Side-chain replacements in a nanobody against a MoaD/ThiS family protein

Target, a bacterial MoaD/ThiS family protein: MKVIVESNLHISTLFEPPMEVELEGDGSLQSLLARLNERCRSIRFLEGGSVGDDVHEIVVNGQDLFSMPQGLDTPLREGDRVKVEVYMDPLGGG

Starting nanobody, numbered sequentially along the chain: QVQLQESGGGLVQAGGSLRLSCAASGGTFSTLILGWFRQAPGKEREFVAASLISSGLIYYADSVRGRFTISRDNAKNTVYLEMNSLKPEDTAVYYCAATEDRTYRVYREGLYDFWGQGTQVTVSS

The two are predicted to dock like this:
Amino acid sequence: MKVIVESNLHISTLFEPPMEVELEGDGSLQSLLARLNERCRSIRFLEGGSVGDDVHEIVVNGQDLFSMPQGLDTPLREGDRVKVEVYMDPLGGG
Amino acid sequence: QVQLQESGGGLVQAGGSLRLSCAASGGTFSTLILGWFRQAPGKEREFVAASLISSGLIYYADSVRGRFTISRDNAKNTVYLEMNSLKPEDTAVYYCAATEDRTYRVYREGLYDFWGQGTQVTVSS
């Protein structure tokens, strides 16, 4: 299935939101975050089965993850929109 | 002002089980992030597990994953830590902690504003 990922992160060729992401496995939010780790290894979206340390906000179809009773086990569906906002640090000469 | 009181600690043989309880009062229990930390003698206090408000988000330290289960009972304003397959290295004072912040960085002890007094868990070999 395919979902649409939105984010404040943009890395040419690696991570260009809004972007379609093909999900494998159980189609869960956790599976999506694992897929994003594979796509962009410089950001930890999933870490030890939990939301990674670089992530500060996750929203699924406008609903904040903190209000979702299934947490990372939340099933995603074709065409779902998932926003993943990350902490941004200054890069290089700033 | 949130107040936390742990109970359920004790002496248990390796391979055994204990359930810790943390009763909360003063504040709105359902909006708290609730965590368990532990401190062995001579070591830094370390994260064990956390339960994030009404979401299904639960976090475990790698050293306890699969052996410990955190849960909460909103009707009783109580969070539990069910500890199974206990090992001597689980021996520590266990602390309940809470915060009203919203963060995924729940392993950081500095994020927790409210702490219990601790309960001793001793696992004999």

All structures and changes in binding described here are computed predictions, not measurements.

1. The first variant is L52H+L57F, in the binder's CDR2 loop. In the starting design, our first baseline, L52 rests on target F66, and L57 on target L65, G71 and L72. The pair is predicted to compromise affinity. No reliable bound structure emerges, so we can only suspect that polar histidine or bulky phenylalanine suits this largely hydrophobic patch less well than leucine.

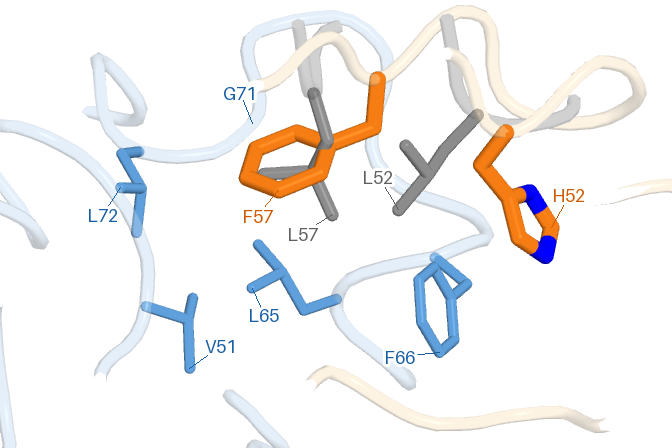
L52H+L57F near target L65, F66, G71 and L72, with old side chains gray, new ones orange and target residues blue. In every panel, a dashed line is a polar contact in that particular model; a bond that most other predictions lack is treated as absent in the text.

2. S55A+Y104N changes S55, which touches target F66, and CDR3 residue Y104, which lies against target V51, V55, H56, E57, L65 and F66. When these replacements enter the baseline, predicted binding declines. The new contacts are uncertain, but asparagine is probably too small and polar to stand in for the tyrosine ring.

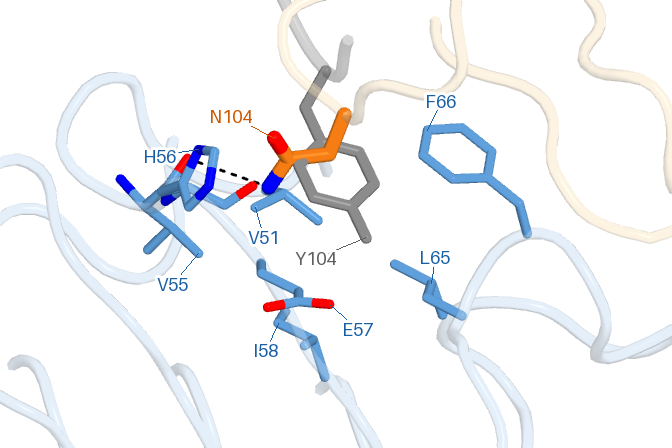
Y104N among target V51, V55, H56, E57, L65 and F66.

3. Y104M+R105M replaces that same tyrosine along with R105, which touches target Y87 and holds target D53 by a salt bridge and a hydrogen bond to its backbone. The variant is expected to fall far short of the baseline in binding. Its placement is unresolved. Methionine offers neither a ring nor a charge, and either loss could matter.

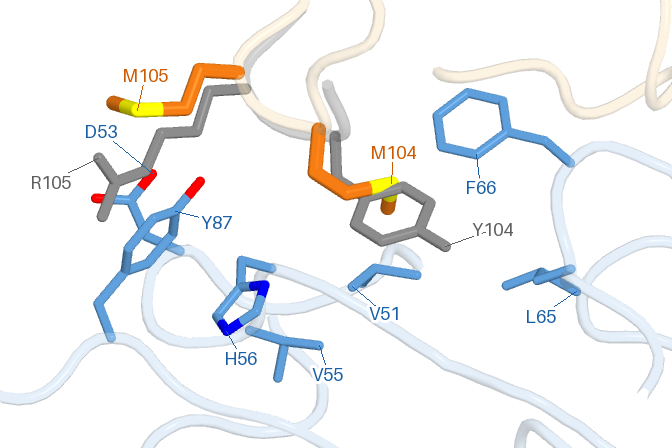
Y104M+R105M laid onto the baseline pose, near target V51, D53, F66 and Y87.

4. Y104T+R105F again alters the binder residues that meet target F66 and D53, respectively. Judged against the baseline, it confers greatly diminished predicted binding. No dependable pose is found. Threonine likely covers too little surface, and phenylalanine cannot pair with an aspartate as arginine does.

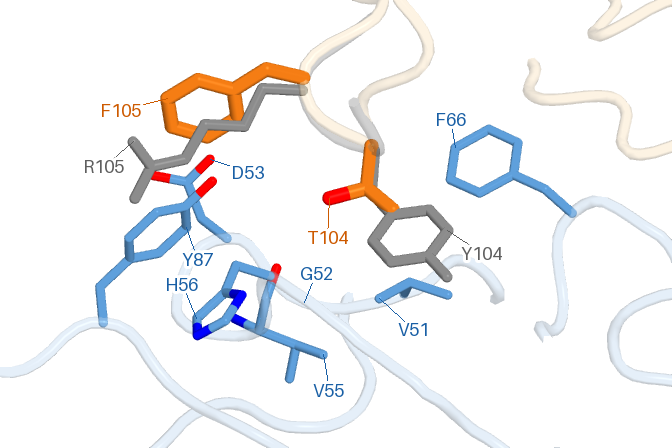
Y104T+R105F superimposed on the baseline pose, near target V51, D53, F66 and Y87.

5. L52I+I53Y changes two binder residues that lean on target F66. The model says predicted binding stays about the same, and the baseline is kept. Both new side chains still reach target F66, which suggests that this contact accepts several hydrophobic shapes.

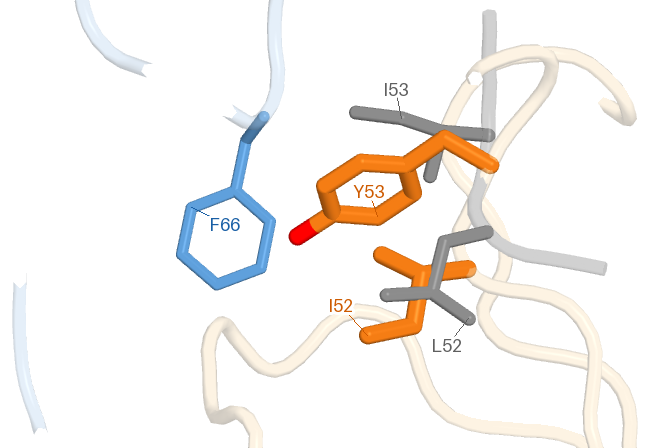
L52I+I53Y beside target F66.

6. R102I+Y104N replaces R102, another partner of target F66, together with the broadly contacting Y104. Note that this is expected to weaken the complex severely. The binder cannot be placed with confidence. Both variants containing Y104N fare poorly, consistent with a need for the ring, although neither tests it alone.

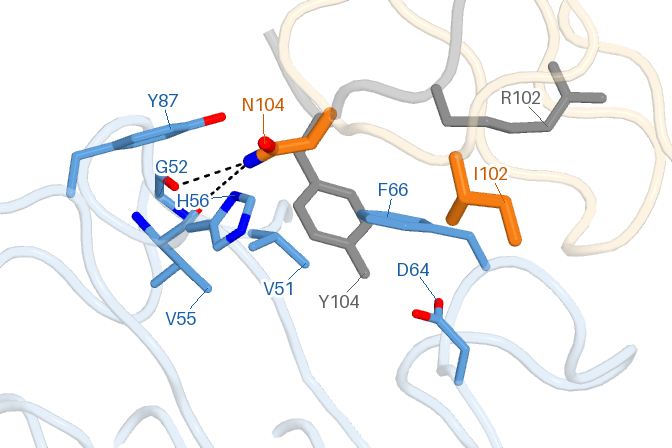
R102I+Y104N near target V51, H56, D64 and F66.

7. G56S+T103I involves lighter contacts: G56 grazes target M68, P69, Q70 and G71, and T103 grazes target F66. The replacements compromise computed affinity. There is no trustworthy pose, and the faint original contacts do not explain the loss or show which replacement causes it.

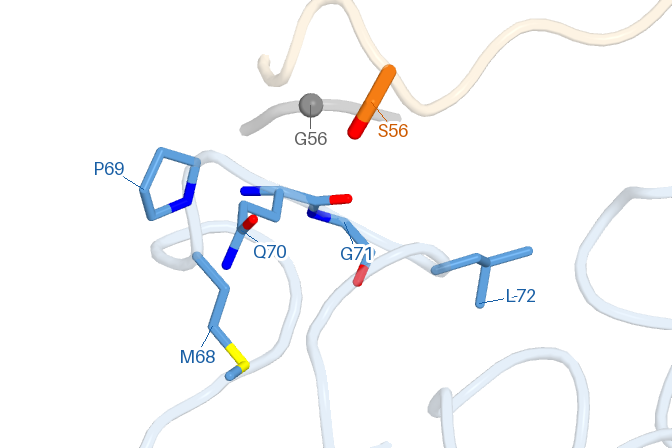
G56S beside the target loop from M68 to L72.

8. S55M+R102G changes two binder residues that sit against target F66. With these in the baseline, modelled binding declines sharply. The bound arrangement is unclear. Glycine removes a side chain and may loosen CDR3, while methionine may be too long for the serine's space.

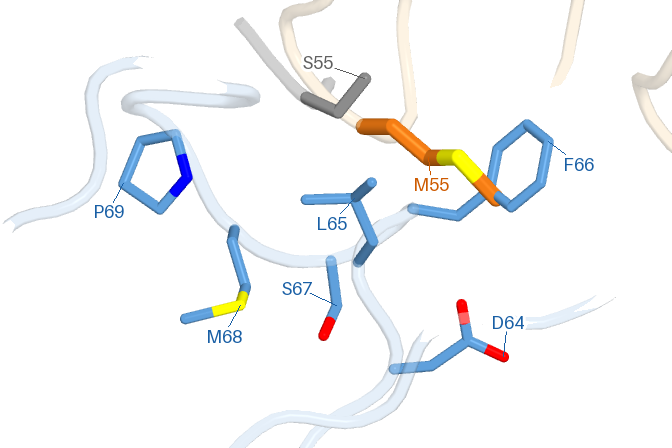
S55M laid onto the baseline pose, beside target D64 through P69.

9. L57M+T103F replaces the leucine lying on target L65, G71 and L72 and the threonine skimming target F66. The variant is expected to bind less well than the baseline. With no settled pose, the reason is tentative: both new residues are hydrophobic, so shape or size may be the difficulty.

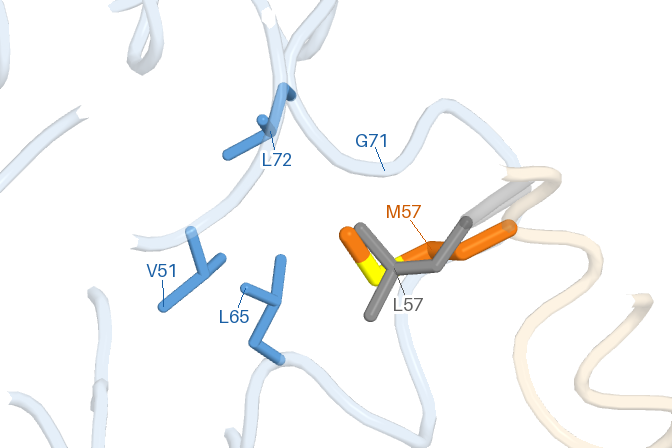
L57M superimposed on the baseline pose, near target V51, L65, G71 and L72.

10. L52N+L57I returns to the leucines that cover target L65, F66, G71 and L72. Relative to the baseline, it confers much poorer predicted binding. New contacts cannot be assigned. Asparagine would put a polar amide beside target F66, and isoleucine branches closer to the backbone than leucine, so either might spoil the fit.

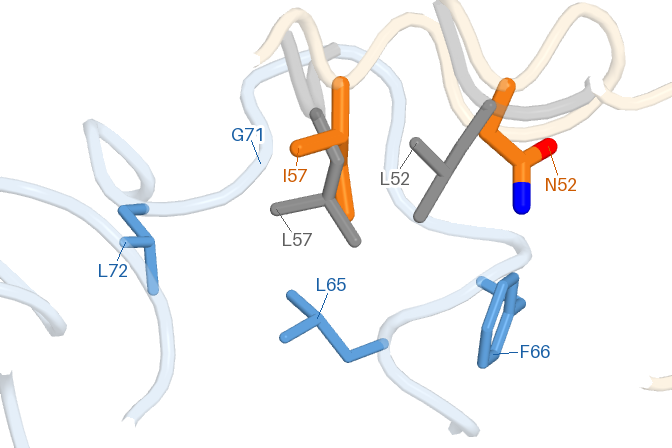
L52N+L57I laid onto the baseline pose, near target L65, F66, G71 and L72.

11. I53L+L111I exchanges isomers at I53, which touches target F66, and L111, which has no lasting target contact. The model predicts a stronger interface, and this variant becomes the baseline. L53 still meets target F66, I111 remains without a steady partner, and binder Y107 loses its hydrogen bond and packing with target D53. These contacts do not explain the gain.

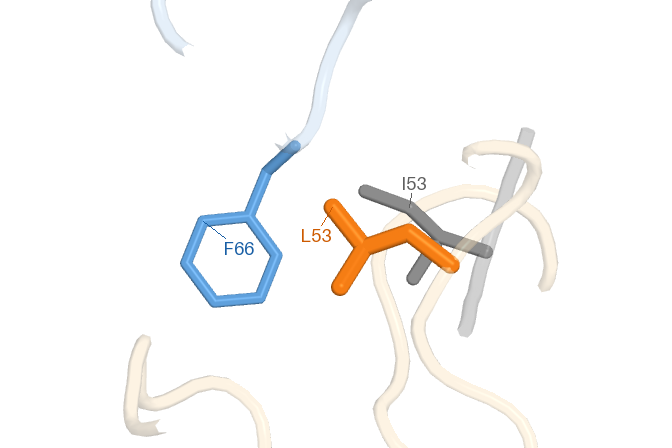
I53L beside target F66.

12. I33T+Y107R changes I33 in CDR1, which only brushes target F66, and Y107, now without a steady partner. This pair is expected to strengthen the complex greatly, and both replacements are carried forward. T33 makes no lasting contact, while R107 hydrogen-bonds to the backbone of target E47. A long, positive side chain plausibly suits this acidic neighborhood, though T33 may contribute indirectly.

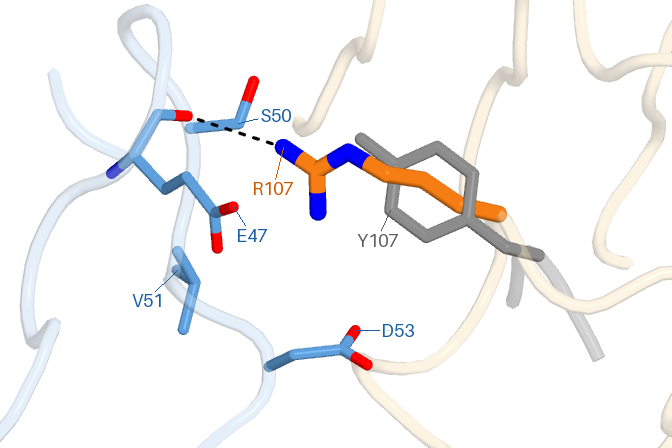
Y107R near target E47, S50, V51 and D53.

13. R102Y+R105K replaces R102, on target F66, and R105, which contacts target D53 and Y87. The pair severely compromises predicted affinity. Y102 still touches target F66, but K105 keeps only target Y87, and binder S55 loses a backbone hydrogen bond with target G71. Lysine preserves the charge, so the shape and hydrogen bonding of arginine may be what is missing.

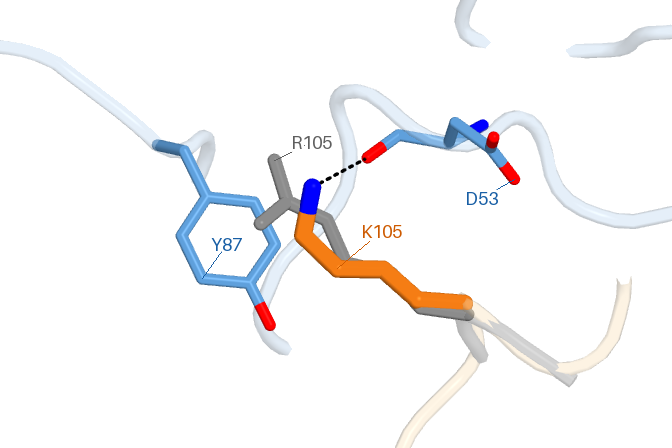
R105K beside target D53 and Y87.

14. L53S+E100T alters L53, which rests on target F66, and E100, which has no stable contact. When they are introduced, computed binding holds roughly steady, and the baseline stays. S53 only grazes target F66, and T100 finds no partner. Binder S55 loses its bond to target G71, binder L57 leaves target L72, and binder R108 nears the like-charged target R44. Position 53 seems tolerant, unless removing the negative charge at 100 offsets a loss.

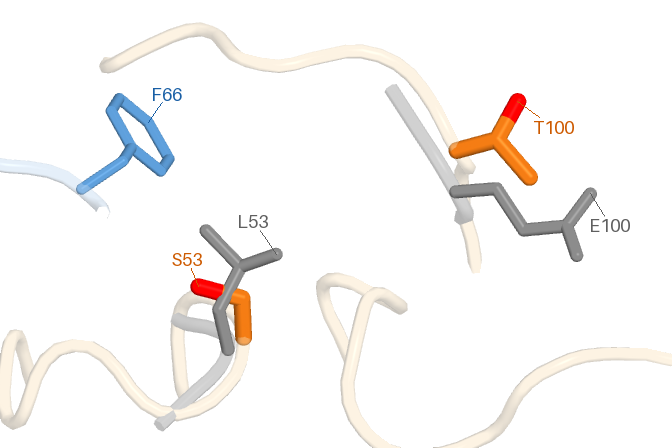
L53S+E100T with target F66.

15. L57Q+T103I changes L57, set against target L65, G71 and L72, and T103, which lightly touches target F66 and Y87. The variant is expected to fall well below the baseline in binding. Q57 retains only target L65, while I103 keeps the same faint contacts. Lost hydrophobic packing at 57 is the likelier cause, although T103I also appears in unfavorable variant 7.

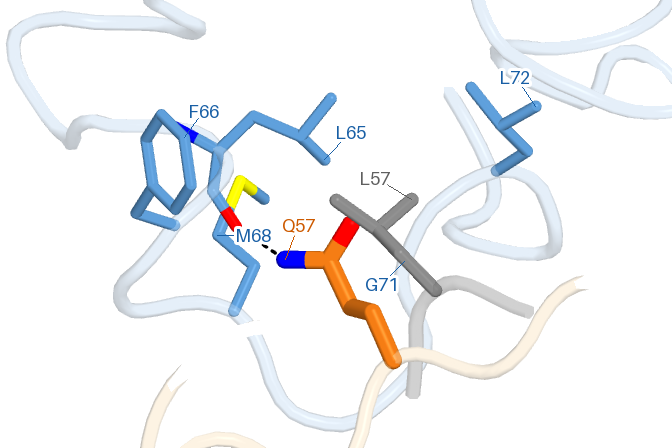
L57Q near target L65, F66, M68, G71 and L72.

16. S55D+R108Y replaces S55, which touches target F66 and shares a backbone hydrogen bond with target G71, and R108, which forms a salt bridge with target D53. Against the baseline, it confers diminished predicted binding. D55 merely brushes target P69, and binder L57 loses target L72. Y108 lies against target D53 and hydrogen-bonds to it, which may not repay the lost charge pair and CDR2 contacts.

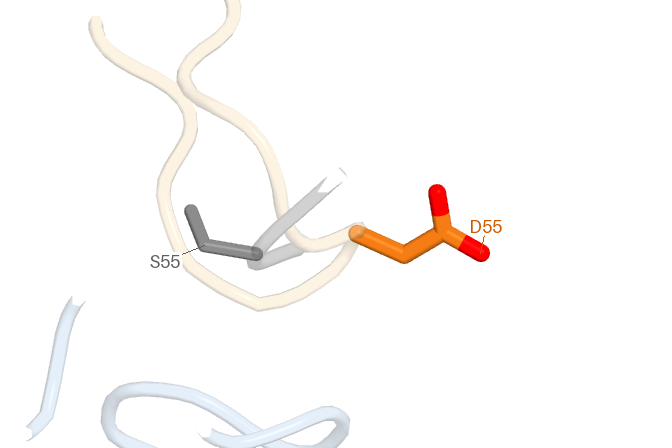
S55D with the old binder laid onto the new pose, and no target residue near enough to draw.

17. S55G+R108P changes the same serine, at target F66 and G71, and the same arginine, at target D53. The model predicts a weaker interface. Neither new residue holds a contact, binder Y59 loses target V51, and binder R107 loses its bond to target E47. Flexible glycine and rigid proline may reshape their loops as well as removing direct contacts.

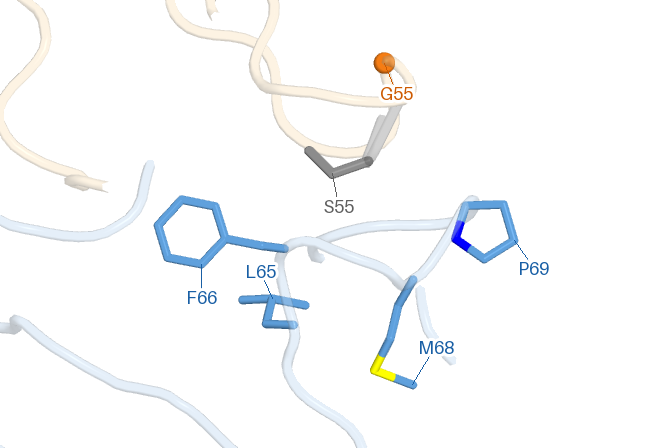
S55G near target L65, F66, M68 and P69.

18. L34M+G56S changes L34, which has no steady target contact, and G56, which skims target M68, P69 and G71. Note that the pair is expected to strengthen the complex, making this the new baseline. M34 has no lasting partner, but S56 hydrogen-bonds to the backbone of target P69 and G71. Binder R107 gains a salt bridge with target E47, binder L57 trades target G71 and L72 for F66, and binder S55 loses its bond to target G71. The new hydroxyl plausibly anchors the target loop. However, G56S also appears in variant 7, so any benefit may depend on the accompanying residues.

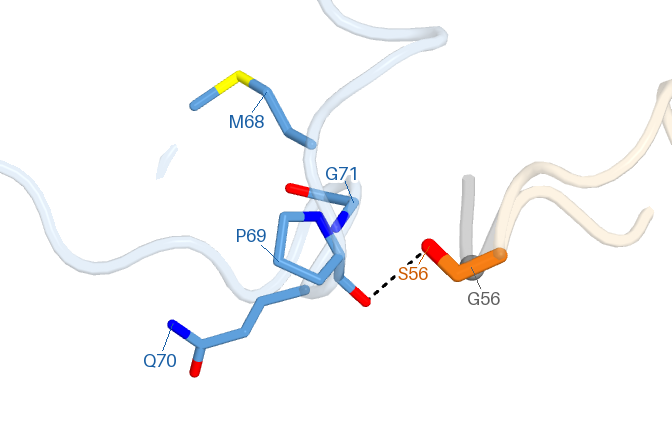
G56S beside target M68, P69, Q70 and G71.

19. L53N+L57A replaces L53, on target F66, and L57, now on target L65 and F66. The replacements heavily compromise predicted affinity. N53 scarcely reaches target F66, and A57 has no stable contact. Since variant 14 tolerates a polar residue at 53, shortening L57 is probably the larger cost.

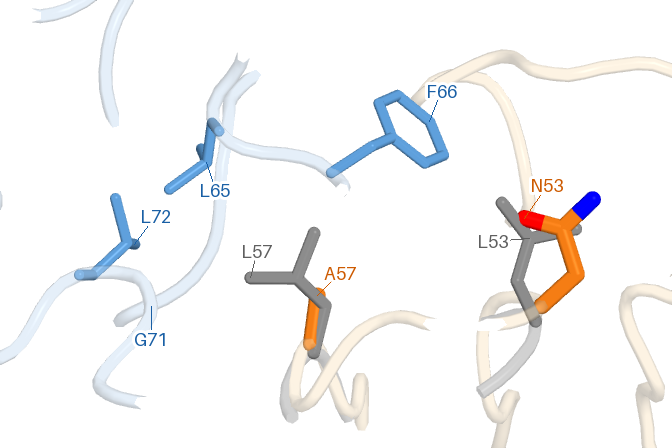
L53N+L57A near target L65, F66, G71 and L72.

The best design overall is variant 18, which carries I33T+L34M+I53L+G56S+Y107R+L111I. It is predicted to bind far better than the start, with a confidently modelled interface.

Final sequence: QVQLQESGGGLVQAGGSLRLSCAASGGTFSTLTMGWFRQAPGKEREFVAASLLSSSLIYYADSVRGRFTISRDNAKNTVYLEMNSLKPEDTAVYYCAATEDRTYRVRREGIYDFWGQGTQVTVSS

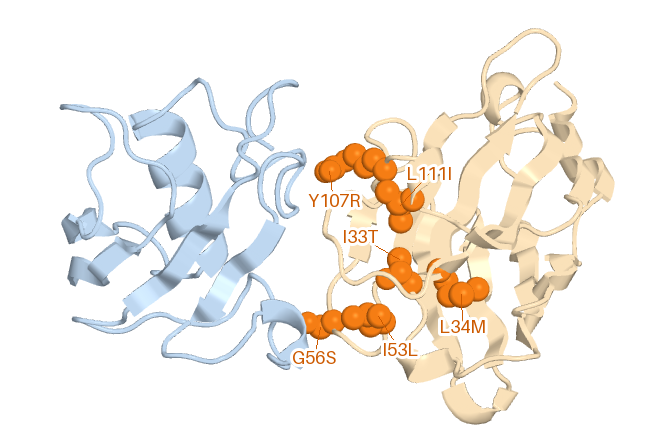
The final complex, with the target pale blue, the binder pale orange and side chains that differ from the start as orange spheres.

The predictions favor a binder that covers target L65 and F66 with hydrophobic side chains. Tyrosine at 104 and leucine at 57 appear central, since every variant replacing either fares worse, though always alongside a second change. Binder L52, L53, S55 and R102 also surround target F66, with R102 reaching target D64 for a salt bridge. An aliphatic residue is favored at 52, while 53 is more forgiving.

Around that patch, the predictions favor serines at 55 and 56, the latter bonding to the backbone of target P69 and G71. They also favor arginines facing the target's acids: 105 and 108 at target D53, and 107 at target E47. Binder I58, Y59 and R65 add hydrogen bonds to target S50, V51 and G48, respectively, but their importance is untested. On this evidence, avoid removing the ring at 104, shrinking or reshaping leucine 57, putting polar residues at 52 or 57, and giving up serine 55 or the CDR3 arginines, even for lysine at 105.